# Substitutions in a minibinder against a Lutibacter acyl-CoA thioesterase

The target is an acyl-CoA thioesterase from Lutibacter, and the binder is a 65-residue minibinder. All structures and outcomes here are computed: statements about binding reflect the predicted quality of the interface, with no experiment behind them.

Target sequence: MENKEQNRYSFPIKVEKNHIDDLNHVNNIQYVNWILQVAENHWNFVTNKKFKDSYAWVVLRHEIDYLKSAKLNDELIVTTWIKENYGVKSERIVYVKRNDELLVKAKTIWVLLNKKTMRPIRIPKEIKDLFFQDKI

Starting design: NITFTFVIRQPDPDDPDGPPVVVTFSYEMEGPNRNRATVIRETSKGRREEIVPLTEYLRRLARPQ

Predicted starting complex, target first:
Amino acid sequence: MENKEQNRYSFPIKVEKNHIDDLNHVNNIQYVNWILQVAENHWNFVTNKKFKDSYAWVVLRHEIDYLKSAKLNDELIVTTWIKENYGVKSERIVYVKRNDELLVKAKTIWVLLNKKTMRPIRIPKEIKDLFFQDKI
Amino acid sequence: NITFTFVIRQPDPDDPDGPPVVVTFSYEMEGPNRNRATVIRETSKGRREEIVPLTEYLRRLARPQ
Repeated sequence: MENKEQNRYSFPIKVEKNHIDDLNHVNNIQYVNWILQVAENHWNFVTNKKFKDSYAWVVLRHEIDYLKSAKLNDELIVTTWIKENYGVKSERIVYVKRNDELLVKAKTIWVLLNKKTMRPIRIPKEIKDLFFQDKI
Repeated sequence: NITFTFVIRQPDPDDPDGPPVVVTFSYEMEGPNRNRATVIRETSKGRREEIVPLTEYLRRLARPQ
């Protein structure tokens, strides 16, 4: 069953004038903003106050493929999921689509920090379970 | 030291069926080089590397072309 993983989050975007840098094309930095926003929204959706008080995420690396441009009034869907966790790092994928057309794909590497010490920590099972379990 | 990295890939307008243009921006959060970034640009014609002020890195990230 393809939907048993609860590791997907999406939000819609309508391209507006303030997203456009030049002749009706979305600014490449604007995609970075959406990539960060969808990840934050996904974390806020699955987490709770206890985990927010205990843990913080920082981005270490972005790999972004700008495949096709988006234009004013385009209606986009930004979708994200965690591909893999290892050690202190979490690999997140983000797709930006217009209908079925992939415009941008990104891989972001996040590091989990202990919020009191601000030091990297190994991602505990309780955090992994927020994304990779179908229940609880 | 932690190094923050952006790798940007986009079609090469001079060779759209070939390998993408790859631009790598990286900077260190702390240490003696924290106000400077490394920019590596790779195309089918070769590889170029330069060290630039962090403000220039942010400008190029906004318009990587």

The starting design lays its first strand alongside a target strand. Backbone hydrogen bonds join binder Thr5 to target Leu60 and His62, binder Val7 to His62 and Ile64, and binder Arg9 to Ile64 and Tyr66. Arg9 also forms salt bridges with target Glu63 and Asp65.

Along the same strand, Phe4 rests on target Val59, Thr5 on Arg61, Phe6 on Val32 and His62, Val7 on Glu63, and Ile8 on Ile64 and Tyr66. From the binder's helix, Leu61 meets target Ile29. This is the first working design, and each candidate is built on and compared with the working design of the moment.

## 1. I2F

When I2F is modeled, the stability of the complex is essentially unaffected. Ile2, in the loop before the binder's first strand, only grazes target Leu60, whereas the larger Phe2 rests against it. Binder Phe4 also picks up target His62, and Phe6 picks up Ile64. The added contacts bring no clear advantage, and the substitution is not kept.

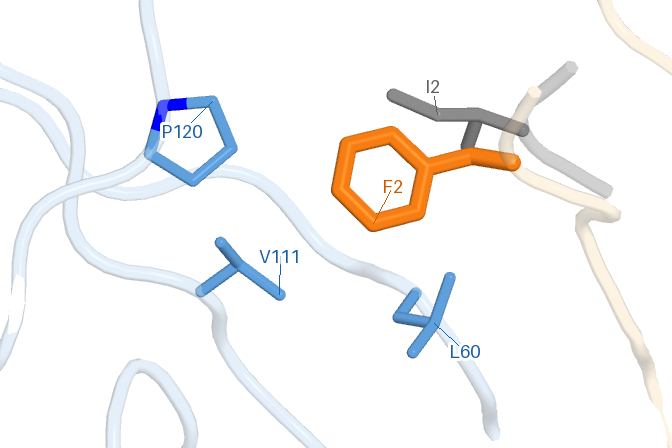
I2F, with the old side chain in gray, the new one in orange, and target Leu60, Val111 and Pro120 in blue. Throughout, dashed lines are the polar contacts of just the one model drawn; some don't hold up in repeat predictions, and the text doesn't count them.

## 2. T3Y/F6P/L61S

For the T3Y/F6P/L61S variant, the predicted strength of binding shrinks sharply. No reliable placement emerges for a binder that previously set Phe6 against target Val32 and His62, Leu61 against Ile29, and Thr3 near Leu60. Proline fits strands poorly and serine offers little nonpolar surface, so either could contribute, but the three effects cannot be separated.

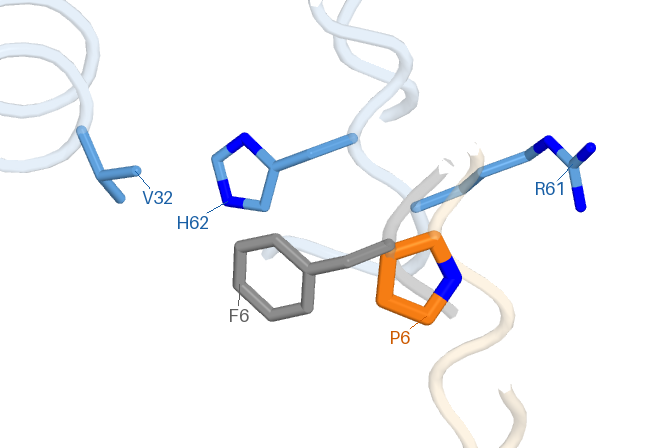
F6P near target Val32, Arg61 and His62, with the variant laid onto the earlier design's pose.

## 3. F4L

Computationally, the binder carrying F4L binds comparably to the working design. In the first strand, Leu4 keeps the contact that Phe4 makes with target Val59 and adds Leu60. This aliphatic patch appears to accept a branched hydrocarbon as readily as a ring. The working design stays as it is.

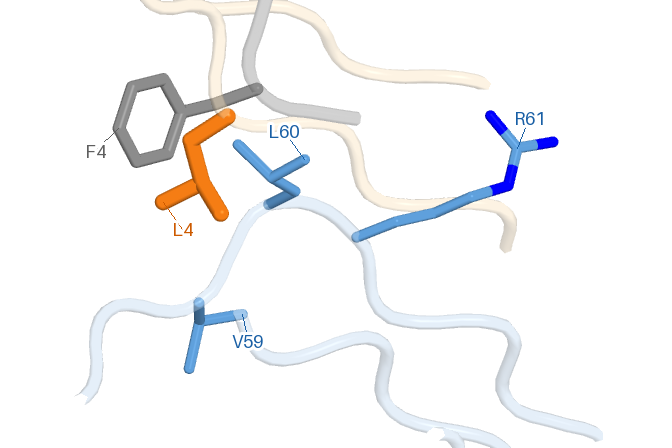
F4L beside target Val59, Leu60 and Arg61.

## 4. R9N

After R9N, the predicted affinity for the target is far lower. Binder Arg9 bridges to target Glu63 and Asp65 while its backbone pairs with the target strand; with Asn9, the binder cannot be placed with confidence. Asparagine is short and neutral, so the likely cause is the loss of a positive charge that reaches both carboxylates.

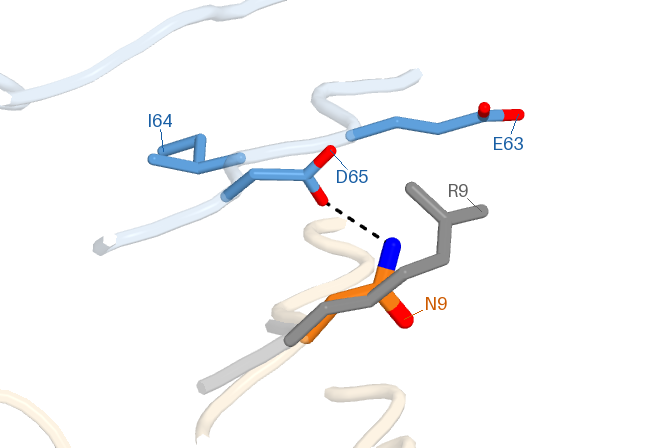
R9N beside target Glu63, Ile64 and Asp65.

## 5. T5S

When T5S is modeled, the complex is destabilized. Binder Thr5 pairs through its backbone with target Leu60 and His62 and leans on Arg61, while the serine variant has no dependable pose. Serine could make the same backbone bonds, which points to the missing methyl group. Threonine's branched side chain probably helps both packing and strand formation.

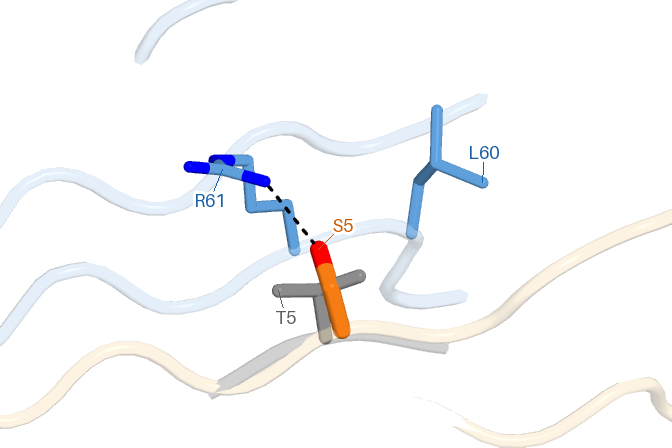
T5S beside target Leu60 and Arg61.

## 6. F6H

For the F6H variant, the predicted strength of binding persists at about the same level. His6 retains the contacts of binder Phe6 with target Val32 and His62 and extends to Ile64. A flat ring seems to suit this spot even when it is more polar. With no clear gain, Phe6 stays.

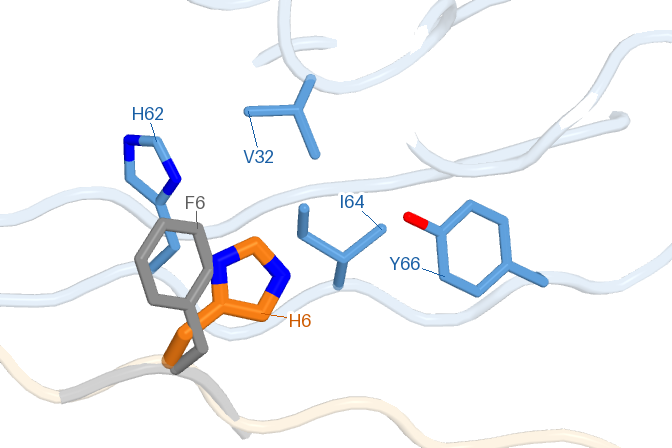
F6H among target Val32, His62, Ile64 and Tyr66.

## 7. F6D

Computationally, the binder carrying F6D binds much less favorably than the working design. The ring that covers target Val32 and His62 is gone, and the bound arrangement becomes uncertain. Since histidine is tolerated, the trouble is presumably aspartate's small size, its charge against a partly nonpolar surface, or both.

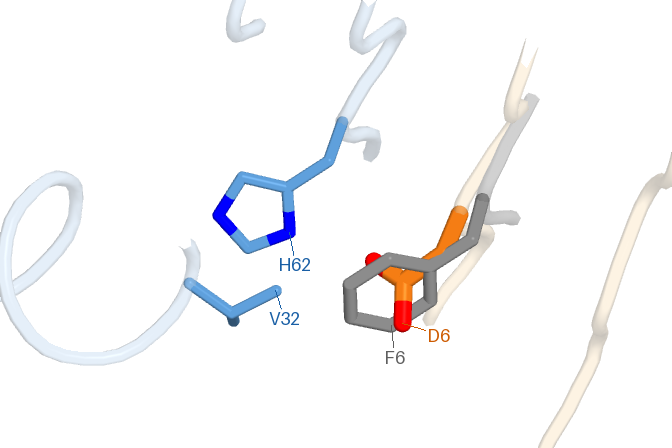
F6D beside target Val32 and His62.

## 8. I8W/R9A/Q10H

After I8W/R9A/Q10H, the expected affinity is far lower. In the working design, Ile8 lies on target Ile64 and Tyr66, Arg9 pairs with Glu63 and Asp65, and Gln10 brushes Asn28 and Tyr66. The variant yields no trustworthy pose. Alanine cannot form the salt bridges, which echoes R9N, although the bulky tryptophan or the histidine may also matter.

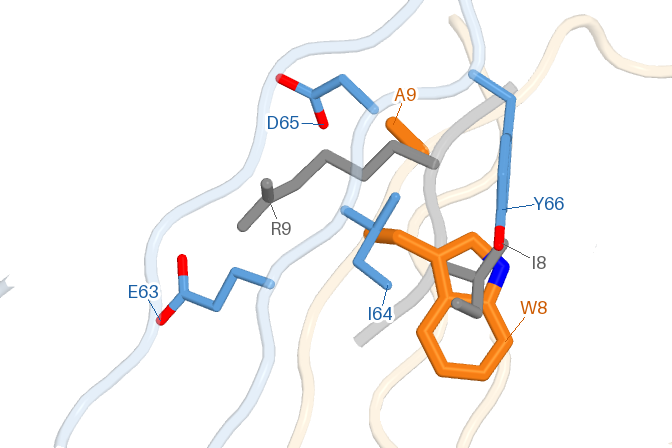
R9A and I8W near target Glu63, Ile64, Asp65 and Tyr66, with the variant laid onto the earlier design's pose.

## 9. T3Y/F6T/L61W

When T3Y/F6T/L61W is modeled, the complex is destabilized. Binder Thr6 lacks the ring that meets target Val32 and His62, while Tyr3 and Trp61 add bulk at positions previously next to target Leu60 and Ile29, respectively. The pose is too uncertain to read new contacts, and the loss cannot be assigned to one substitution.

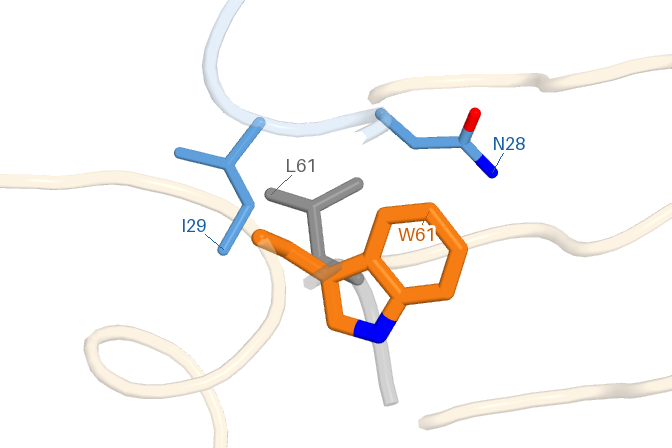
L61W beside target Asn28 and Ile29.

## 10. A62F

For the A62F variant, the computed strength of binding holds about steady. Ala62, in the binder's helix, lightly touches target Asn27, Asn28 and Ile29. Phe62 settles on Ile29, but binder Leu61 loses its hold there, and Phe6 gains target Ile64. One hydrophobic contact with Ile29 seems simply to replace another, and the candidate is set aside.

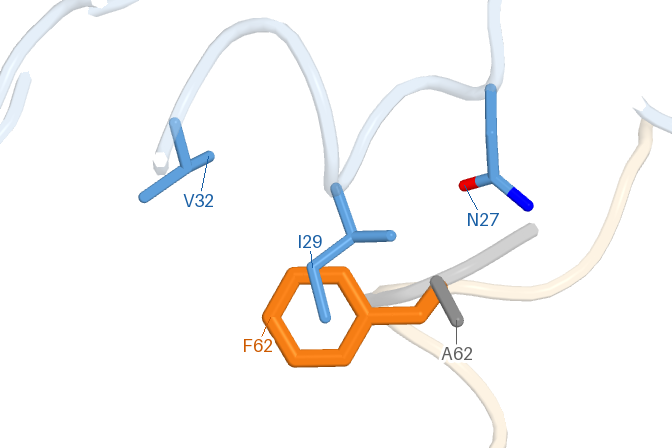
A62F beside target Asn27, Ile29 and Val32.

## 11. I2F/F4L/R63H

Computationally, the binder carrying I2F/F4L/R63H binds more favorably than the working design, and all three substitutions are carried forward. Phe2 covers target Leu60 and Pro120, where Ile2 only skimmed Leu60, and Leu4 adds Leu60 to the existing Val59 contact. In a binder loop, His63 grazes target Asp21 and Asn27, whereas Arg63 had no lasting partner. Binder Ala62 also closes in on target Ile29.

I2F and F4L are each neutral alone. The gain may come from their joint packing around Leu60, from His63, or from both, since R63H is not tested separately.

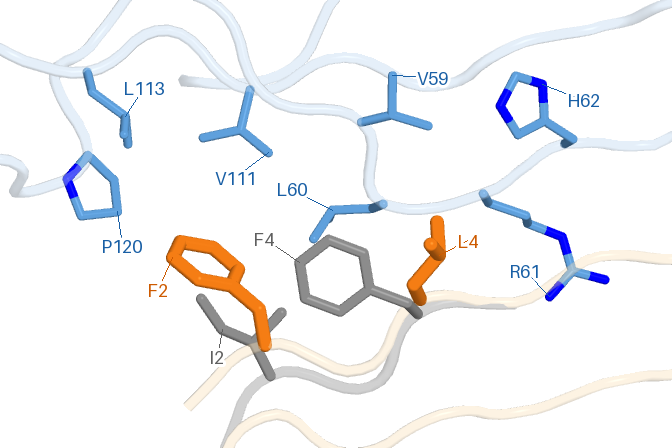
F4L and I2F with target Val59, Leu60, Arg61, His62, Val111, Leu113 and Pro120.

## 12. Q65V

After Q65V, the predicted affinity is about the same. The binder's C-terminal residue makes no sustained contact with the target as either glutamine or valine, so the added hydrophobic surface apparently has nothing to rest on. Gln65 stays.

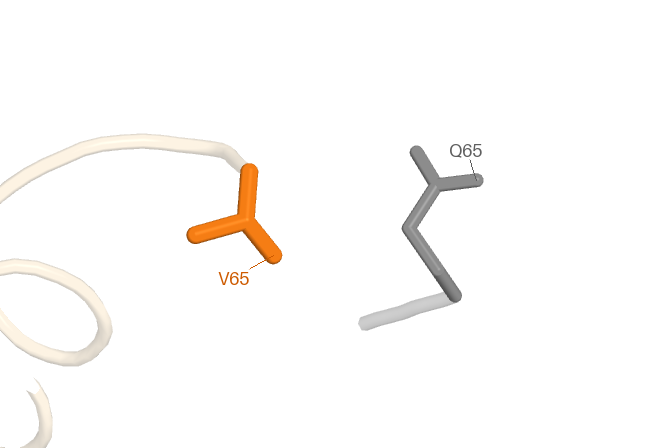
Q65V, with the old binder laid onto the new pose and no target residue close enough to be drawn.

## 13. F25L

When F25L is modeled, the complex is stabilized, and this candidate becomes the working design. Position 25 lies in the binder's second strand, where neither residue steadily engages the target. Elsewhere, binder Ala62 gains a backbone hydrogen bond to target Asn28, and binder Ile8 loses target Ile64. A smaller side chain may let the binder's helix settle differently, though the contacts do not establish this.

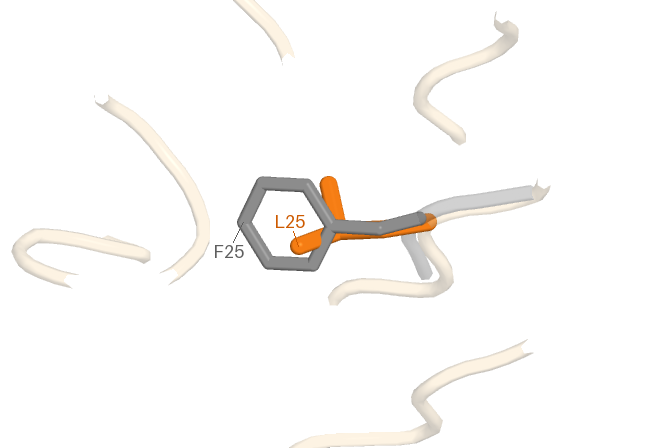
F25L, with no target residue close enough to be drawn.

## 14. Y27R

For the Y27R variant, the predicted strength of binding grows, and Arg27 joins the working design. This second-strand position has no persistent target contact before or after, so there is no sign of a new salt bridge across the interface. Binder Phe6 now reaches target Ile64. The benefit is presumably indirect, and its cause remains unclear.

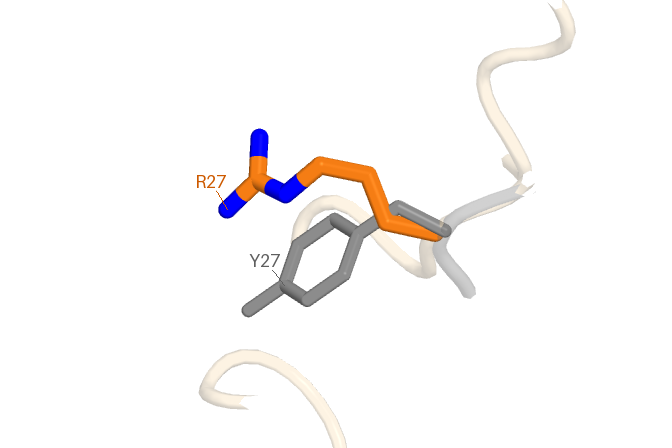
Y27R, with no target residue near enough to appear.

## 15. R9P

Computationally, the binder carrying R9P binds far less favorably than the working design. No credible pose remains. Proline removes the charge that binder Arg9 offers target Glu63 and Asp65, and it lacks the amide hydrogen used in strand pairing. It probably disrupts the backbone bonding to target Ile64 and Tyr66 along with the salt bridges.

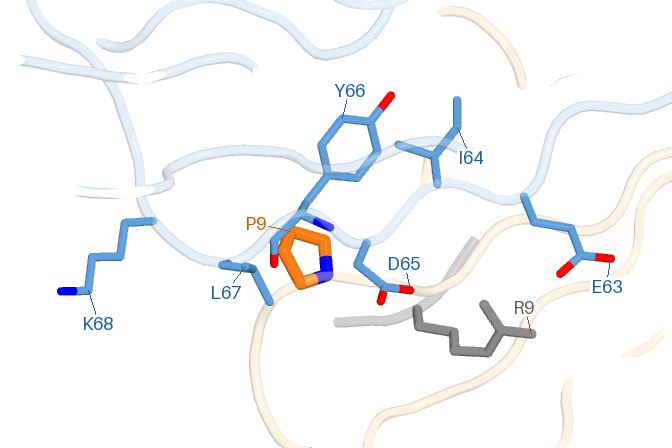
R9P near target Glu63 through Lys68, with the variant laid onto the earlier design's pose.

## 16. Q65V

After Q65V, now on a working design containing Leu25 and Arg27, the computed affinity is again about the same. Neither glutamine nor valine at the binder's end holds on to the target, and the substitution is not adopted.

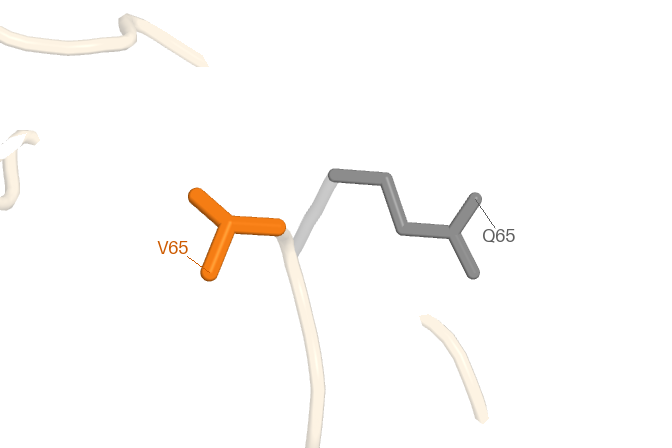
Q65V, with no target residue within drawing distance.

## 17. L4F/F6R/R9K

When L4F/F6R/R9K is modeled, the complex is strongly destabilized. The binder's position is unresolved, so only the old contacts offer guidance. Phe4 undoes the leucine that meets target Val59 and Leu60. Arg6 puts a flexible, charged chain where a ring lay on target Val32, His62 and Ile64. Lys9 keeps the positive charge but may span target Glu63 and Asp65 less well than arginine. Whether lysine alone would serve is left open.

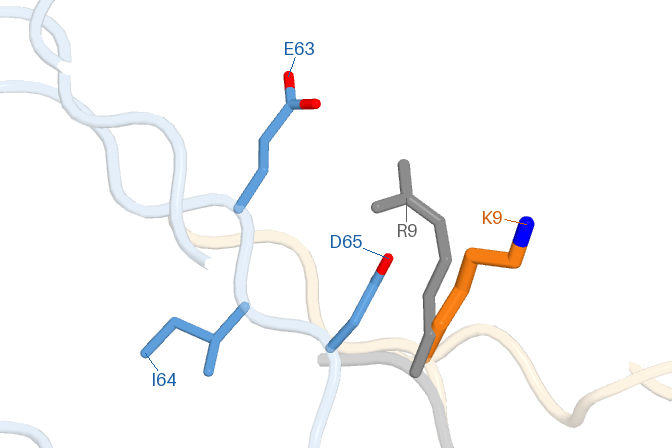
R9K near target Glu63, Ile64 and Asp65, with the variant laid onto the earlier design's pose.

## 18. F2K

For the F2K variant, the predicted strength of binding shrinks. Binder Phe2 rests on target Leu60 in the working design, but Lys2 finds no steady partner. Binder Leu4 also loses Leu60, and Ala62 loses its hydrogen bond to target Asn28. Given the earlier similarity of isoleucine and phenylalanine, this position seems to prefer nonpolar character over charge.

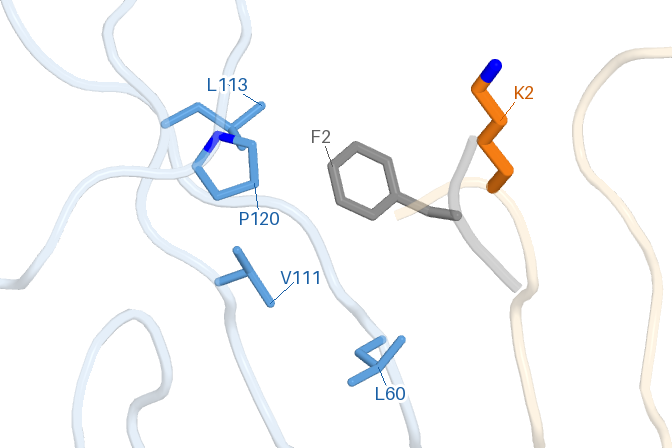
F2K near target Leu60, Val111, Leu113 and Pro120.

## 19. F6S

Computationally, the binder carrying F6S binds much less favorably than the working design. Binder Phe6 spans target Val32, His62 and Ile64, while Ser6 makes only glancing contact with His62. Serine is uncharged, which suggests that losing the ring's packing surface is enough to cause a large setback. Phe6 is retained.

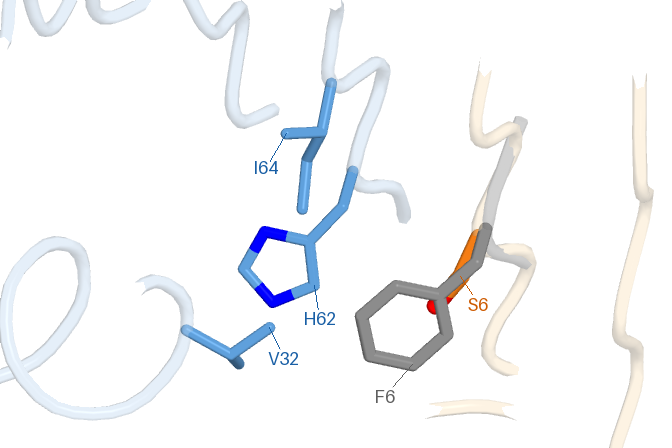
F6S beside target Val32, His62 and Ile64.

## The final design

The best design in the series is candidate 14, which carries I2F/F4L/F25L/Y27R/R63H. It is predicted to bind far better than the starting design, and its interface is modeled with confidence.

Final sequence: NFTLTFVIRQPDPDDPDGPPVVVTLSREMEGPNRNRATVIRETSKGRREEIVPLTEYLRRLAHPQ

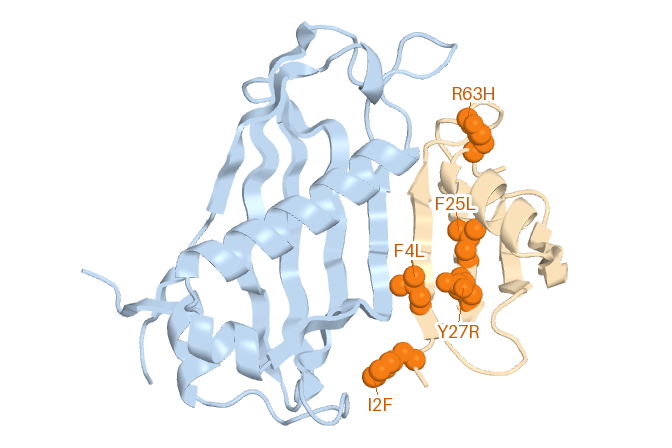
The whole final complex, with the target in pale blue, the binder in pale orange, and side chains that differ from the start as orange spheres.

## What this target wants from a binder

The predictions favor a binder strand that pairs with target Leu60 through Tyr66, using the backbone of binder positions 5, 7 and 9. Position 9 does best with arginine, which reaches target Glu63 and Asp65. Position 6 calls for a ring, phenylalanine or histidine, over target Val32, His62 and Ile64. At position 5, threonine is preferred to serine.

Around this core, the models favor nonpolar side chains at binder positions 2 and 4, against target Val59 and Leu60. In the final design, binder Ile8 and Gln10 lie against target Tyr66, binder Leu61 and Ala62 cover target Ile29, and Ala62 bonds to Asn28, though the needs of these positions are less well tested. Binder Leu25 and Arg27 are each favored without steady target contact, so positions outside the interface also deserve attention.

The predictions argue against proline in the pairing strand, small or acidic residues at position 6, loss of the positive charge at position 9, and lysine at position 2. Extra hydrophobic surface at binder position 62 or 65 brings no clear predicted gain.